Substitutions in a nanobody against Thermoplasma volcanium acylphosphatase

The target was acylphosphatase from Thermoplasma volcanium.

Target sequence: MLTTRRVRFYGRVQGINFRSNTLVKALELGVKGWIKNLPDGSVEALFSGESEQIEKLISYCVSNMPYAEVKRYDVYIEPYTEFQDFQIKR

Starting nanobody, numbered sequentially along the chain: QVQLVESGGGLVQPGGSLRLSCAASGFTFSDYLMIWVRQAPGKGPEWIAYIFEDVSANRDDSTKGRFTISRDNAKNTLYLQMTSLKPEDTALYYCARYDVRRGHVDYRGPGTQVTVSS

Here is the predicted structure of the unmutated complex.
Amino acid sequence: MLTTRRVRFYGRVQGINFRSNTLVKALELGVKGWIKNLPDGSVEALFSGESEQIEKLISYCVSNMPYAEVKRYDVYIEPYTEFQDFQIKR
Amino acid sequence: QVQLVESGGGLVQPGGSLRLSCAASGFTFSDYLMIWVRQAPGKGPEWIAYIFEDVSANRDDSTKGRFTISRDNAKNTLYLQMTSLKPEDTALYYCARYDVRRGHVDYRGPGTQVTVSS
């Protein structure tokens, strides 16, 4: 099932290649969308693609991300949006 | 004036090894995600492996453990070390530049032919 999820990650998630690791994993899983650092120290992402692959990507970010400590994350369902690929936003 | 130029291809026997190189110029090489792609006759392009900064992954399960992507930013060069080559690895191999800000491939090289046969 194709879906779009907005995710906000909190904790030690900036300054540790979180966005770069997420990008490489997203390309591996075929998940599209974007990721960016927010001024409050959190990371926001929009993941679009197959629901199962998005779940694998979130699990990677939370549990398997090198040097990260995700203390909390929020997931919001949005209307499906098609993207060409995955980008890092400023 | 972006240029990507591959080399290191050729004819090799099954079980052999090759190291492909992709020389980059005309851009800040270290800022880009780089990709090795292969395309066999009559097939679509197949993304093999990517590297961004010091993070890499193989997309193609059949090459995991056999093909290793790496980069040397001081030499502006991308590498693919291939081992245990099989006839099904026969393809045109090219490198591609992925613009992480725009989220797509924007340049590719002309490729280098790899042929694996007895």

All structures and binding effects described here were computed, and none is an experimental finding.

Round 1 tried G103N in CDR3, where the glycine only grazed target D85, F86 and Q87. The substitution likely made the nanobody a looser binder than the starting design, which remained the template. The variant could not be placed confidently on the target, possibly because there was little room for a side chain here.

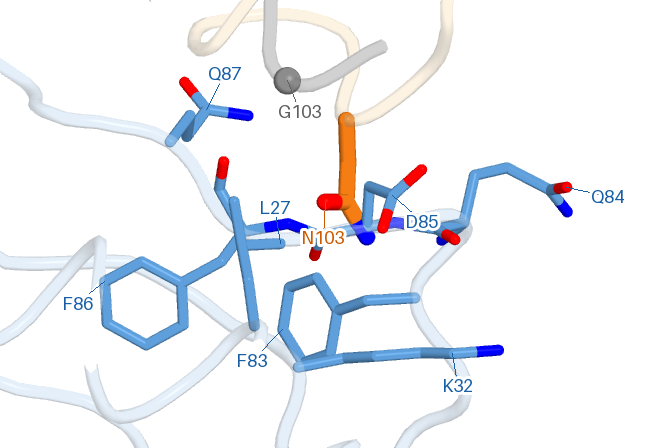
G103N overlaid on the template pose near target D85, F86 and Q87, with the old residue gray, the new one orange and the target's residues blue. Throughout, dashed lines are the polar contacts of just the one model drawn; the text follows the consensus of the predictions, so the two can differ.

Round 2 made V55F/R59Y in CDR2. V55 rested against target N21 and V24, while R59 lay just within reach of target L27, E28 and G30. The model indicated impaired binding. No reliable pose emerged, and the effects of the two aromatic rings could not be separated.

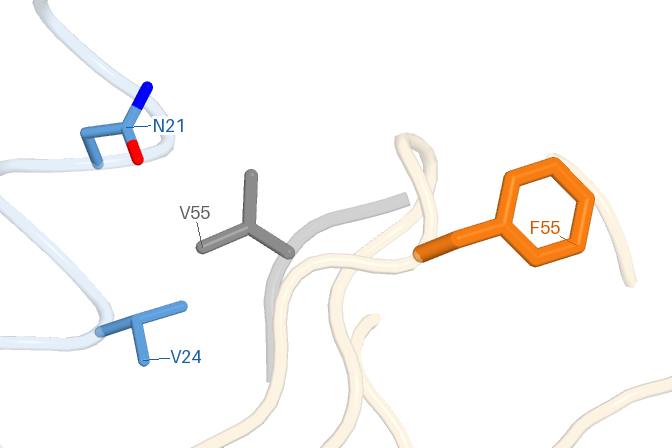
V55F overlaid on the template pose beside target N21 and V24.

Round 3 tested R101Y/G103I in CDR3, replacing an arginine close to the like charge of target R90 and the glycine beside target D85. The variant was predicted to be a weaker binder than the template. Its placement was uncertain, and any relief of charge repulsion may have been outweighed by the cost of either new side chain.

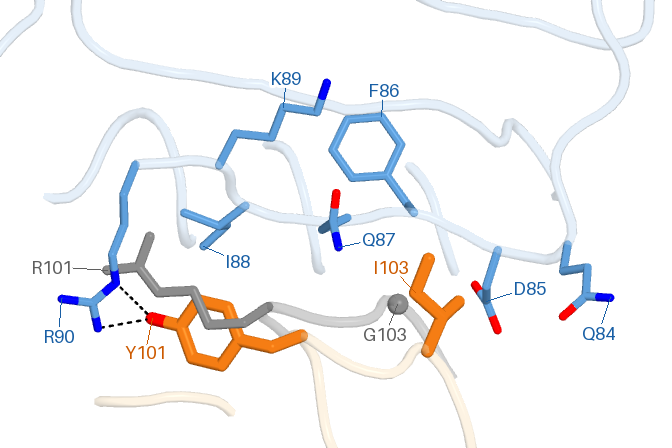
R101Y/G103I beside the target stretch from Q84 to R90.

Round 4 made Y50F in CDR2. The tyrosine lay against target L27 and hydrogen-bonded to its backbone. The predicted effect was a large improvement in binding, and the variant became the template. F50 contacted target V24, L27 and E28, binder A57 now met target E28, and binder R59 gained a hydrogen bond to the L27 backbone. Removing the hydroxyl probably let the ring settle against the helix while the arginine took over the polar contact.

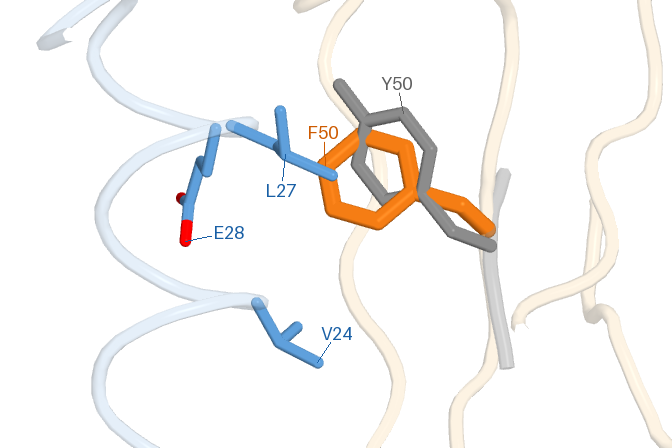
Y50F with target V24, L27 and E28.

Round 5 combined E53N/Y98N. Binder E53 had a hydrogen bond to target S20, and Y98 leaned on target L27 and D85 while hydrogen-bonding to the F86 backbone. The pair likely made the nanobody a far looser binder. No dependable pose was found. Asparagine probably lacked the reach and surface of Y98, although the change at 53 could also have contributed.

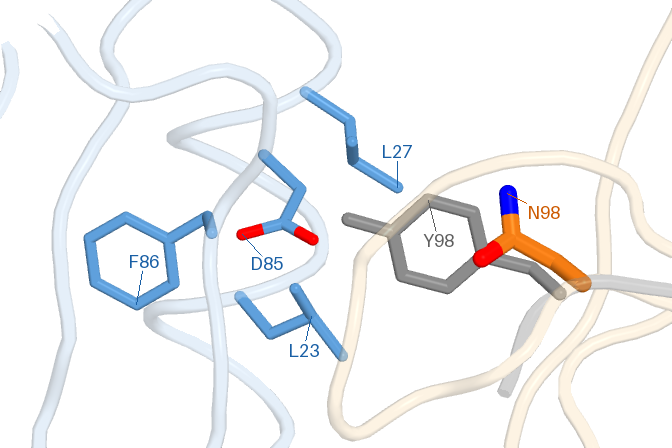
Y98N with target L23, L27, D85 and F86.

Round 6 tried F52T, replacing a CDR2 ring that covered target S20, L23 and I88. Modelled binding was severely impaired. The complex had no trustworthy arrangement, but threonine was presumably too small to cover this largely nonpolar patch.

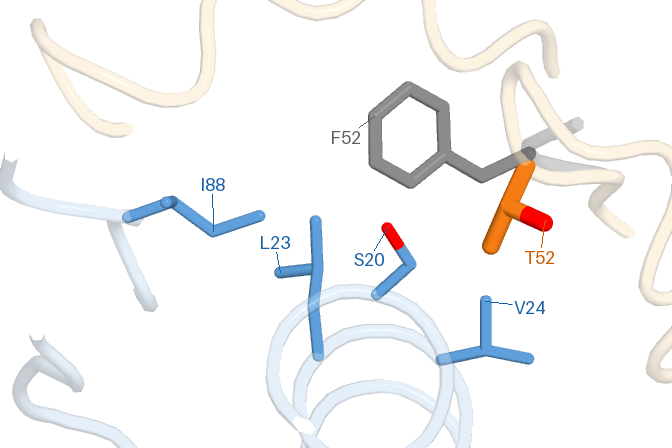
F52T overlaid on the template pose near target S20, L23, V24 and I88.

Round 7 paired S56L/V100Q. In CDR2, S56 brushed target V24; in CDR3, V100 sat against target L23 and shared a backbone-to-backbone hydrogen bond with target I88. The variant was computed to be a much weaker binder than the template. Both new residues kept those contacts, which left the loss unexplained. A polar amide against leucine was one plausible cost, but neither substitution was tested alone.

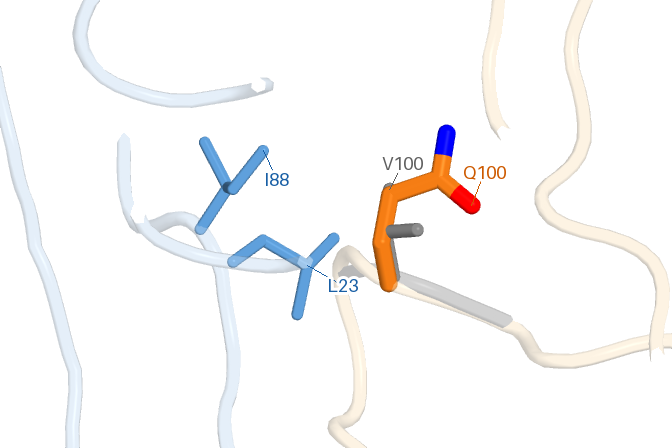
V100Q with target L23 and I88.

Round 8 made A57G/Y98V. Binder A57 touched target E28, and Y98 spanned target L27, D85 and F86. The expected effect was a large reduction in binding. The pose was unresolved. As in round 5, losing the tyrosine's ring and hydroxyl was a reasonable suspect, but again a second substitution clouded the attribution.

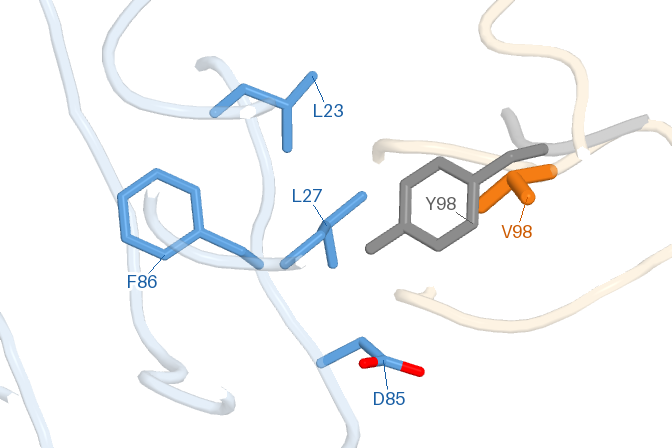
Y98V overlaid on the template pose near target L23, L27, D85 and F86.

Round 9 tested F52Y, adding a hydroxyl to the ring that met target S20, L23 and I88. This likely made the binder neither tighter nor looser, and the template stayed as it was. Y52 kept the contacts with S20 and L23 but lost I88, suggesting that a ring against the helix mattered most.

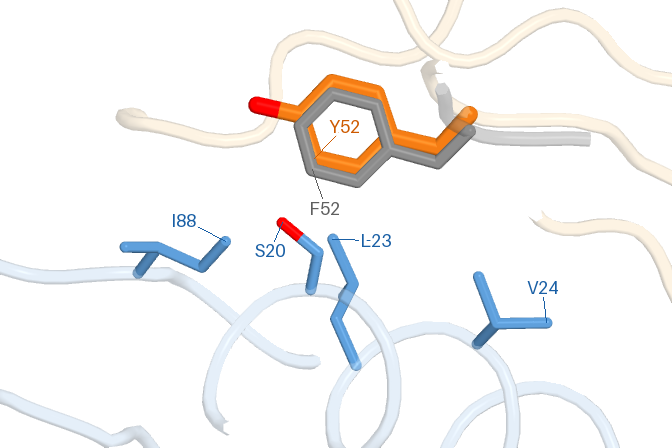
F52Y with target S20, L23, V24 and I88.

Round 10 tried V55I, lengthening the CDR2 side chain on target N21 and V24. The model gave improved binding, and the substitution joined Y50F in the template. I55 kept both contacts and reached target S20, although framework W47 of the binder lost touch with target L27. The extra carbon probably covered more of the helix while preserving valine's branched shape.

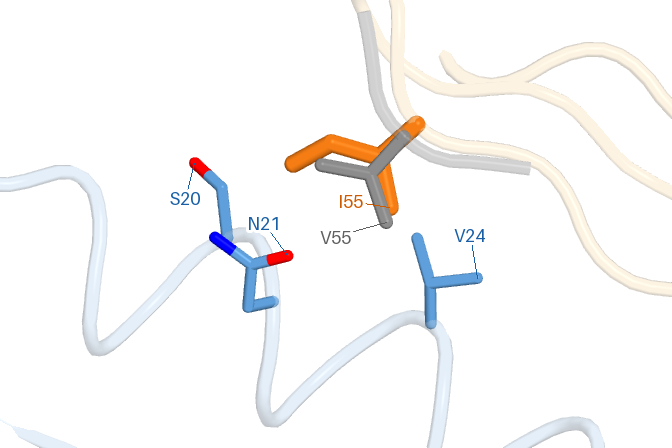
V55I with target S20, N21 and V24.

Round 11 combined F52Y/R101G. In this template F52 lay on target S20 and L23, while R101 made a backbone hydrogen bond to target Q87 and pressed against target R90. The variant was predicted to be a stronger binder, and both substitutions were carried forward. Y52 held the same contacts, G101 kept the hydrogen bond without touching R90, and binder W47 regained target L27. Since F52Y alone had been neutral on the previous template, removing a positive charge next to R90 was the likelier source of the gain.

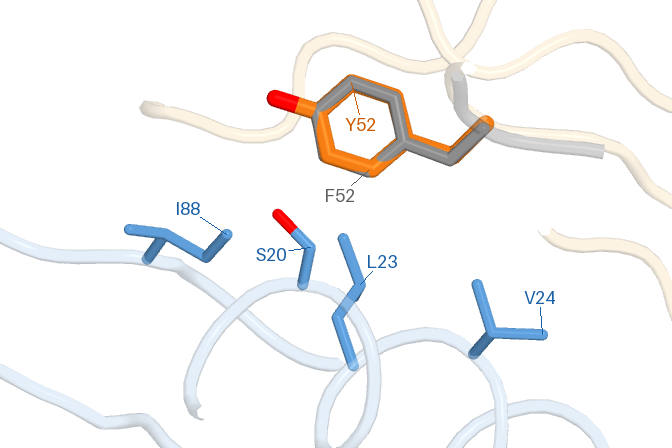
F52Y beside target S20, L23, V24 and I88.

Round 12 made V100L/G101K in CDR3. V100 contacted target L23 and the I88 backbone, and G101 had its backbone hydrogen bond to target Q87. The computed effect was to reduce binding greatly. Those contacts all survived, but binder Y52 lost target L23. Leucine may have disturbed the packing around L23, and lysine may have restored repulsion near target R90.

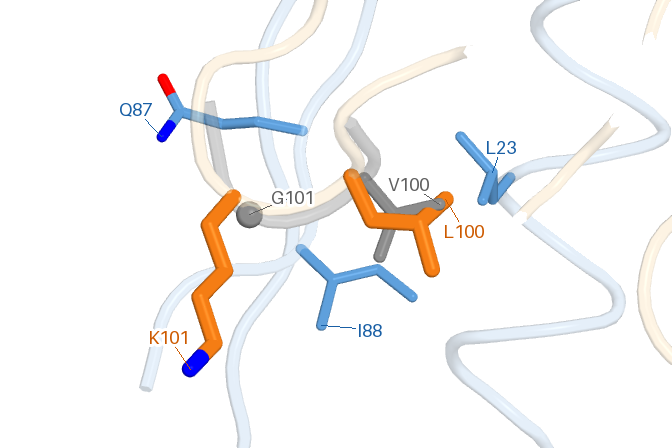
V100L/G101K with target L23, Q87 and I88.

Round 13 tested R59Y alone, at a CDR2 arginine that now hydrogen-bonded to the backbone of target L27. It likely made the nanobody a much looser binder. No convincing pose was obtained. A rigid ring probably could not reproduce the bond made by the long, flexible arginine, whose charge may also have suited nearby target E28.

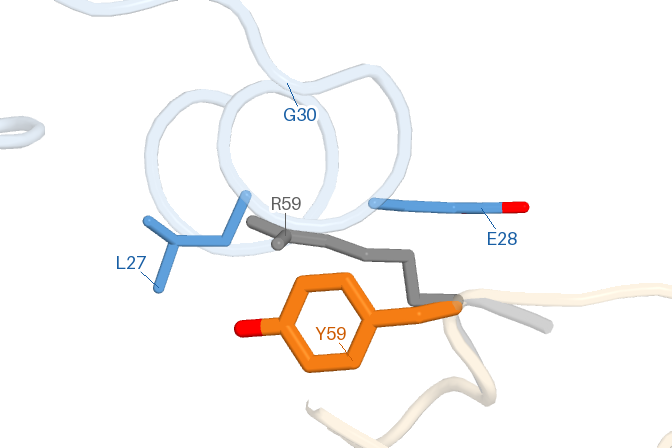
R59Y overlaid on the template pose near target L27, E28 and G30.

Round 14 tried I55T, where isoleucine covered target S20, N21 and V24. The model returned impaired binding. T55 hydrogen-bonded to N21 and still touched V24, but no longer reached S20. Elsewhere, binder V100 gained packing against target I88, and binder G103 lost its backbone bond with target D85. The new hydrogen bond apparently did not repay these losses, perhaps because water could satisfy the same polar groups.

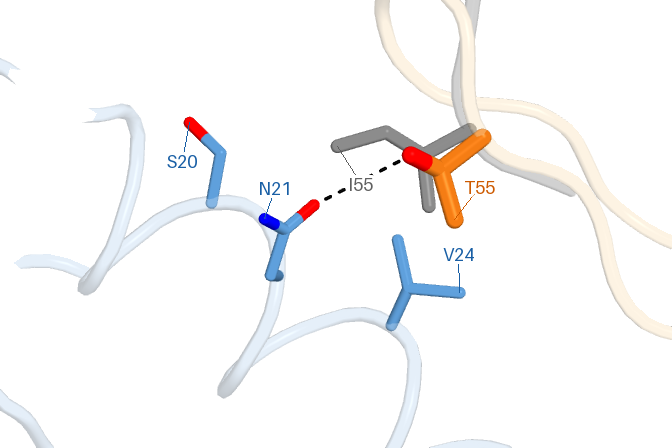
I55T with target S20, N21 and V24.

Round 15 made A57R at the CDR2 alanine resting on target E28. The variant was predicted to be a far weaker binder than the template. Its contacts could not be assigned with confidence. Although arginine complements glutamate in charge, it was probably too large for a site that suited a methyl group.

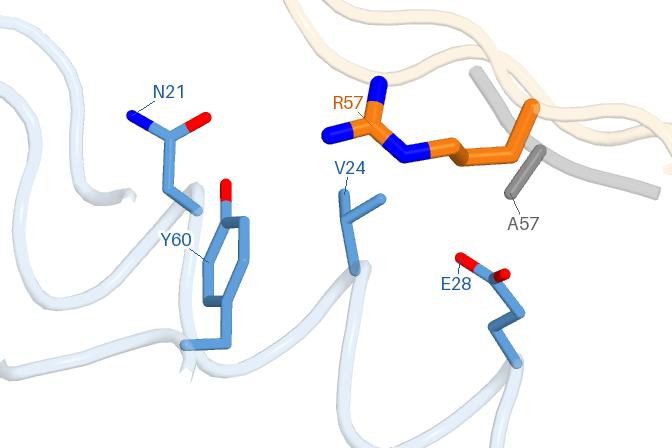
A57R with target N21, V24, E28 and Y60.

Round 16 tested Y52W, enlarging the ring on target S20 and L23. The modelled effect was a steep drop in binding. W52 kept both contacts and added target V24 and I88, while L33 in the binder's CDR1 lost target L23. The indole may have gained its extra reach at the expense of neighbouring packing.

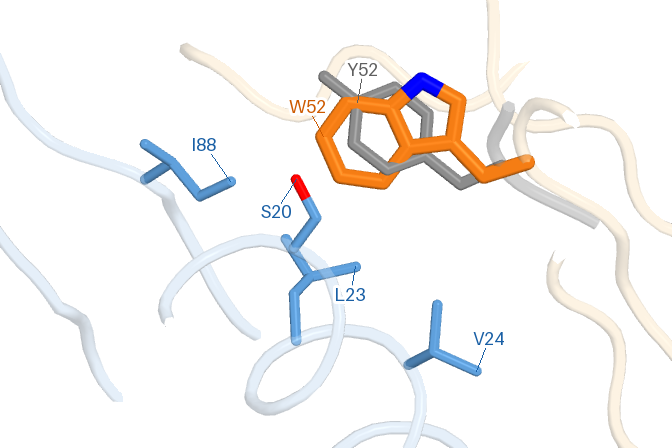
Y52W with target S20, L23, V24 and I88.

Round 17 paired F50W/G103W. Binder F50 sat against target V24, L27 and E28, and G103 was hydrogen-bonded to target D85, backbone to backbone. The pair likely made binding far looser. The variant had no well-defined pose. Either tryptophan could have crowded a place where the two chains approached closely.

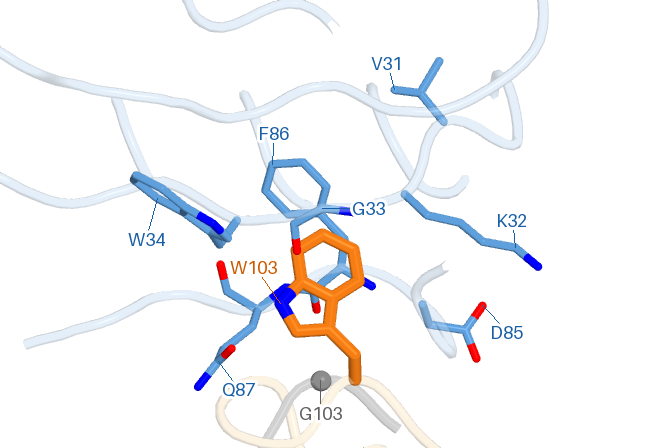
G103W overlaid on the template pose near target W34, D85, F86 and Q87.

The best design was the template from round 11, carrying Y50F/F52Y/V55I/R101G. It was predicted to bind far better than the starting nanobody, and its interface was modelled with confidence.

Final sequence: QVQLVESGGGLVQPGGSLRLSCAASGFTFSDYLMIWVRQAPGKGPEWIAFIYEDISANRDDSTKGRFTISRDNAKNTLYLQMTSLKPEDTALYYCARYDVGRGHVDYRGPGTQVTVSS

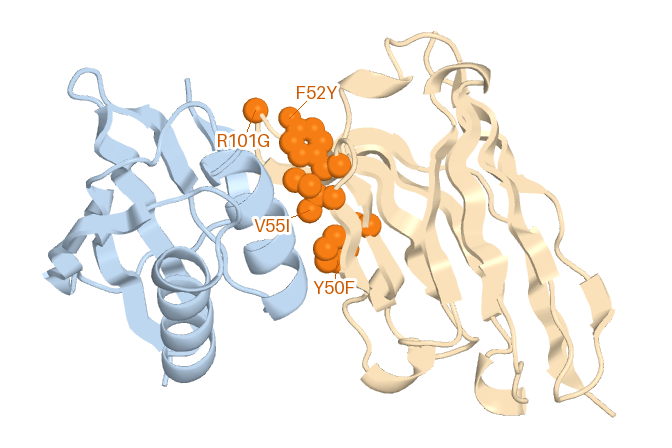
The final complex, with the target pale blue, the binder pale orange and the side chains that differ from the start as orange spheres.

The predictions favored closely fitted, mostly nonpolar side chains along the target helix from S20 to E28. On the binder, that meant phenylalanine over tyrosine at 50, phenylalanine or tyrosine at 52, isoleucine at 55 and a small alanine at 57, with R59 hydrogen-bonding to the backbone of target L27. Binder L33 and W47 added packing and K64 formed a salt bridge with target E28, although these positions were never varied.

Along target D85 to I88, the predictions favored a CDR3 that bonded largely through backbone atoms, with tyrosine at 98, valine at 100 and glycines at 101 and 103. The evidence for 98, 100 and 101 came only from paired substitutions. The predictions argued against a positive charge near target R90, a side chain at binder position 103, threonine at 52 or 55, tyrosine at 59, and extra bulk at 52 or 57, even where it offered more contacts or a complementary charge.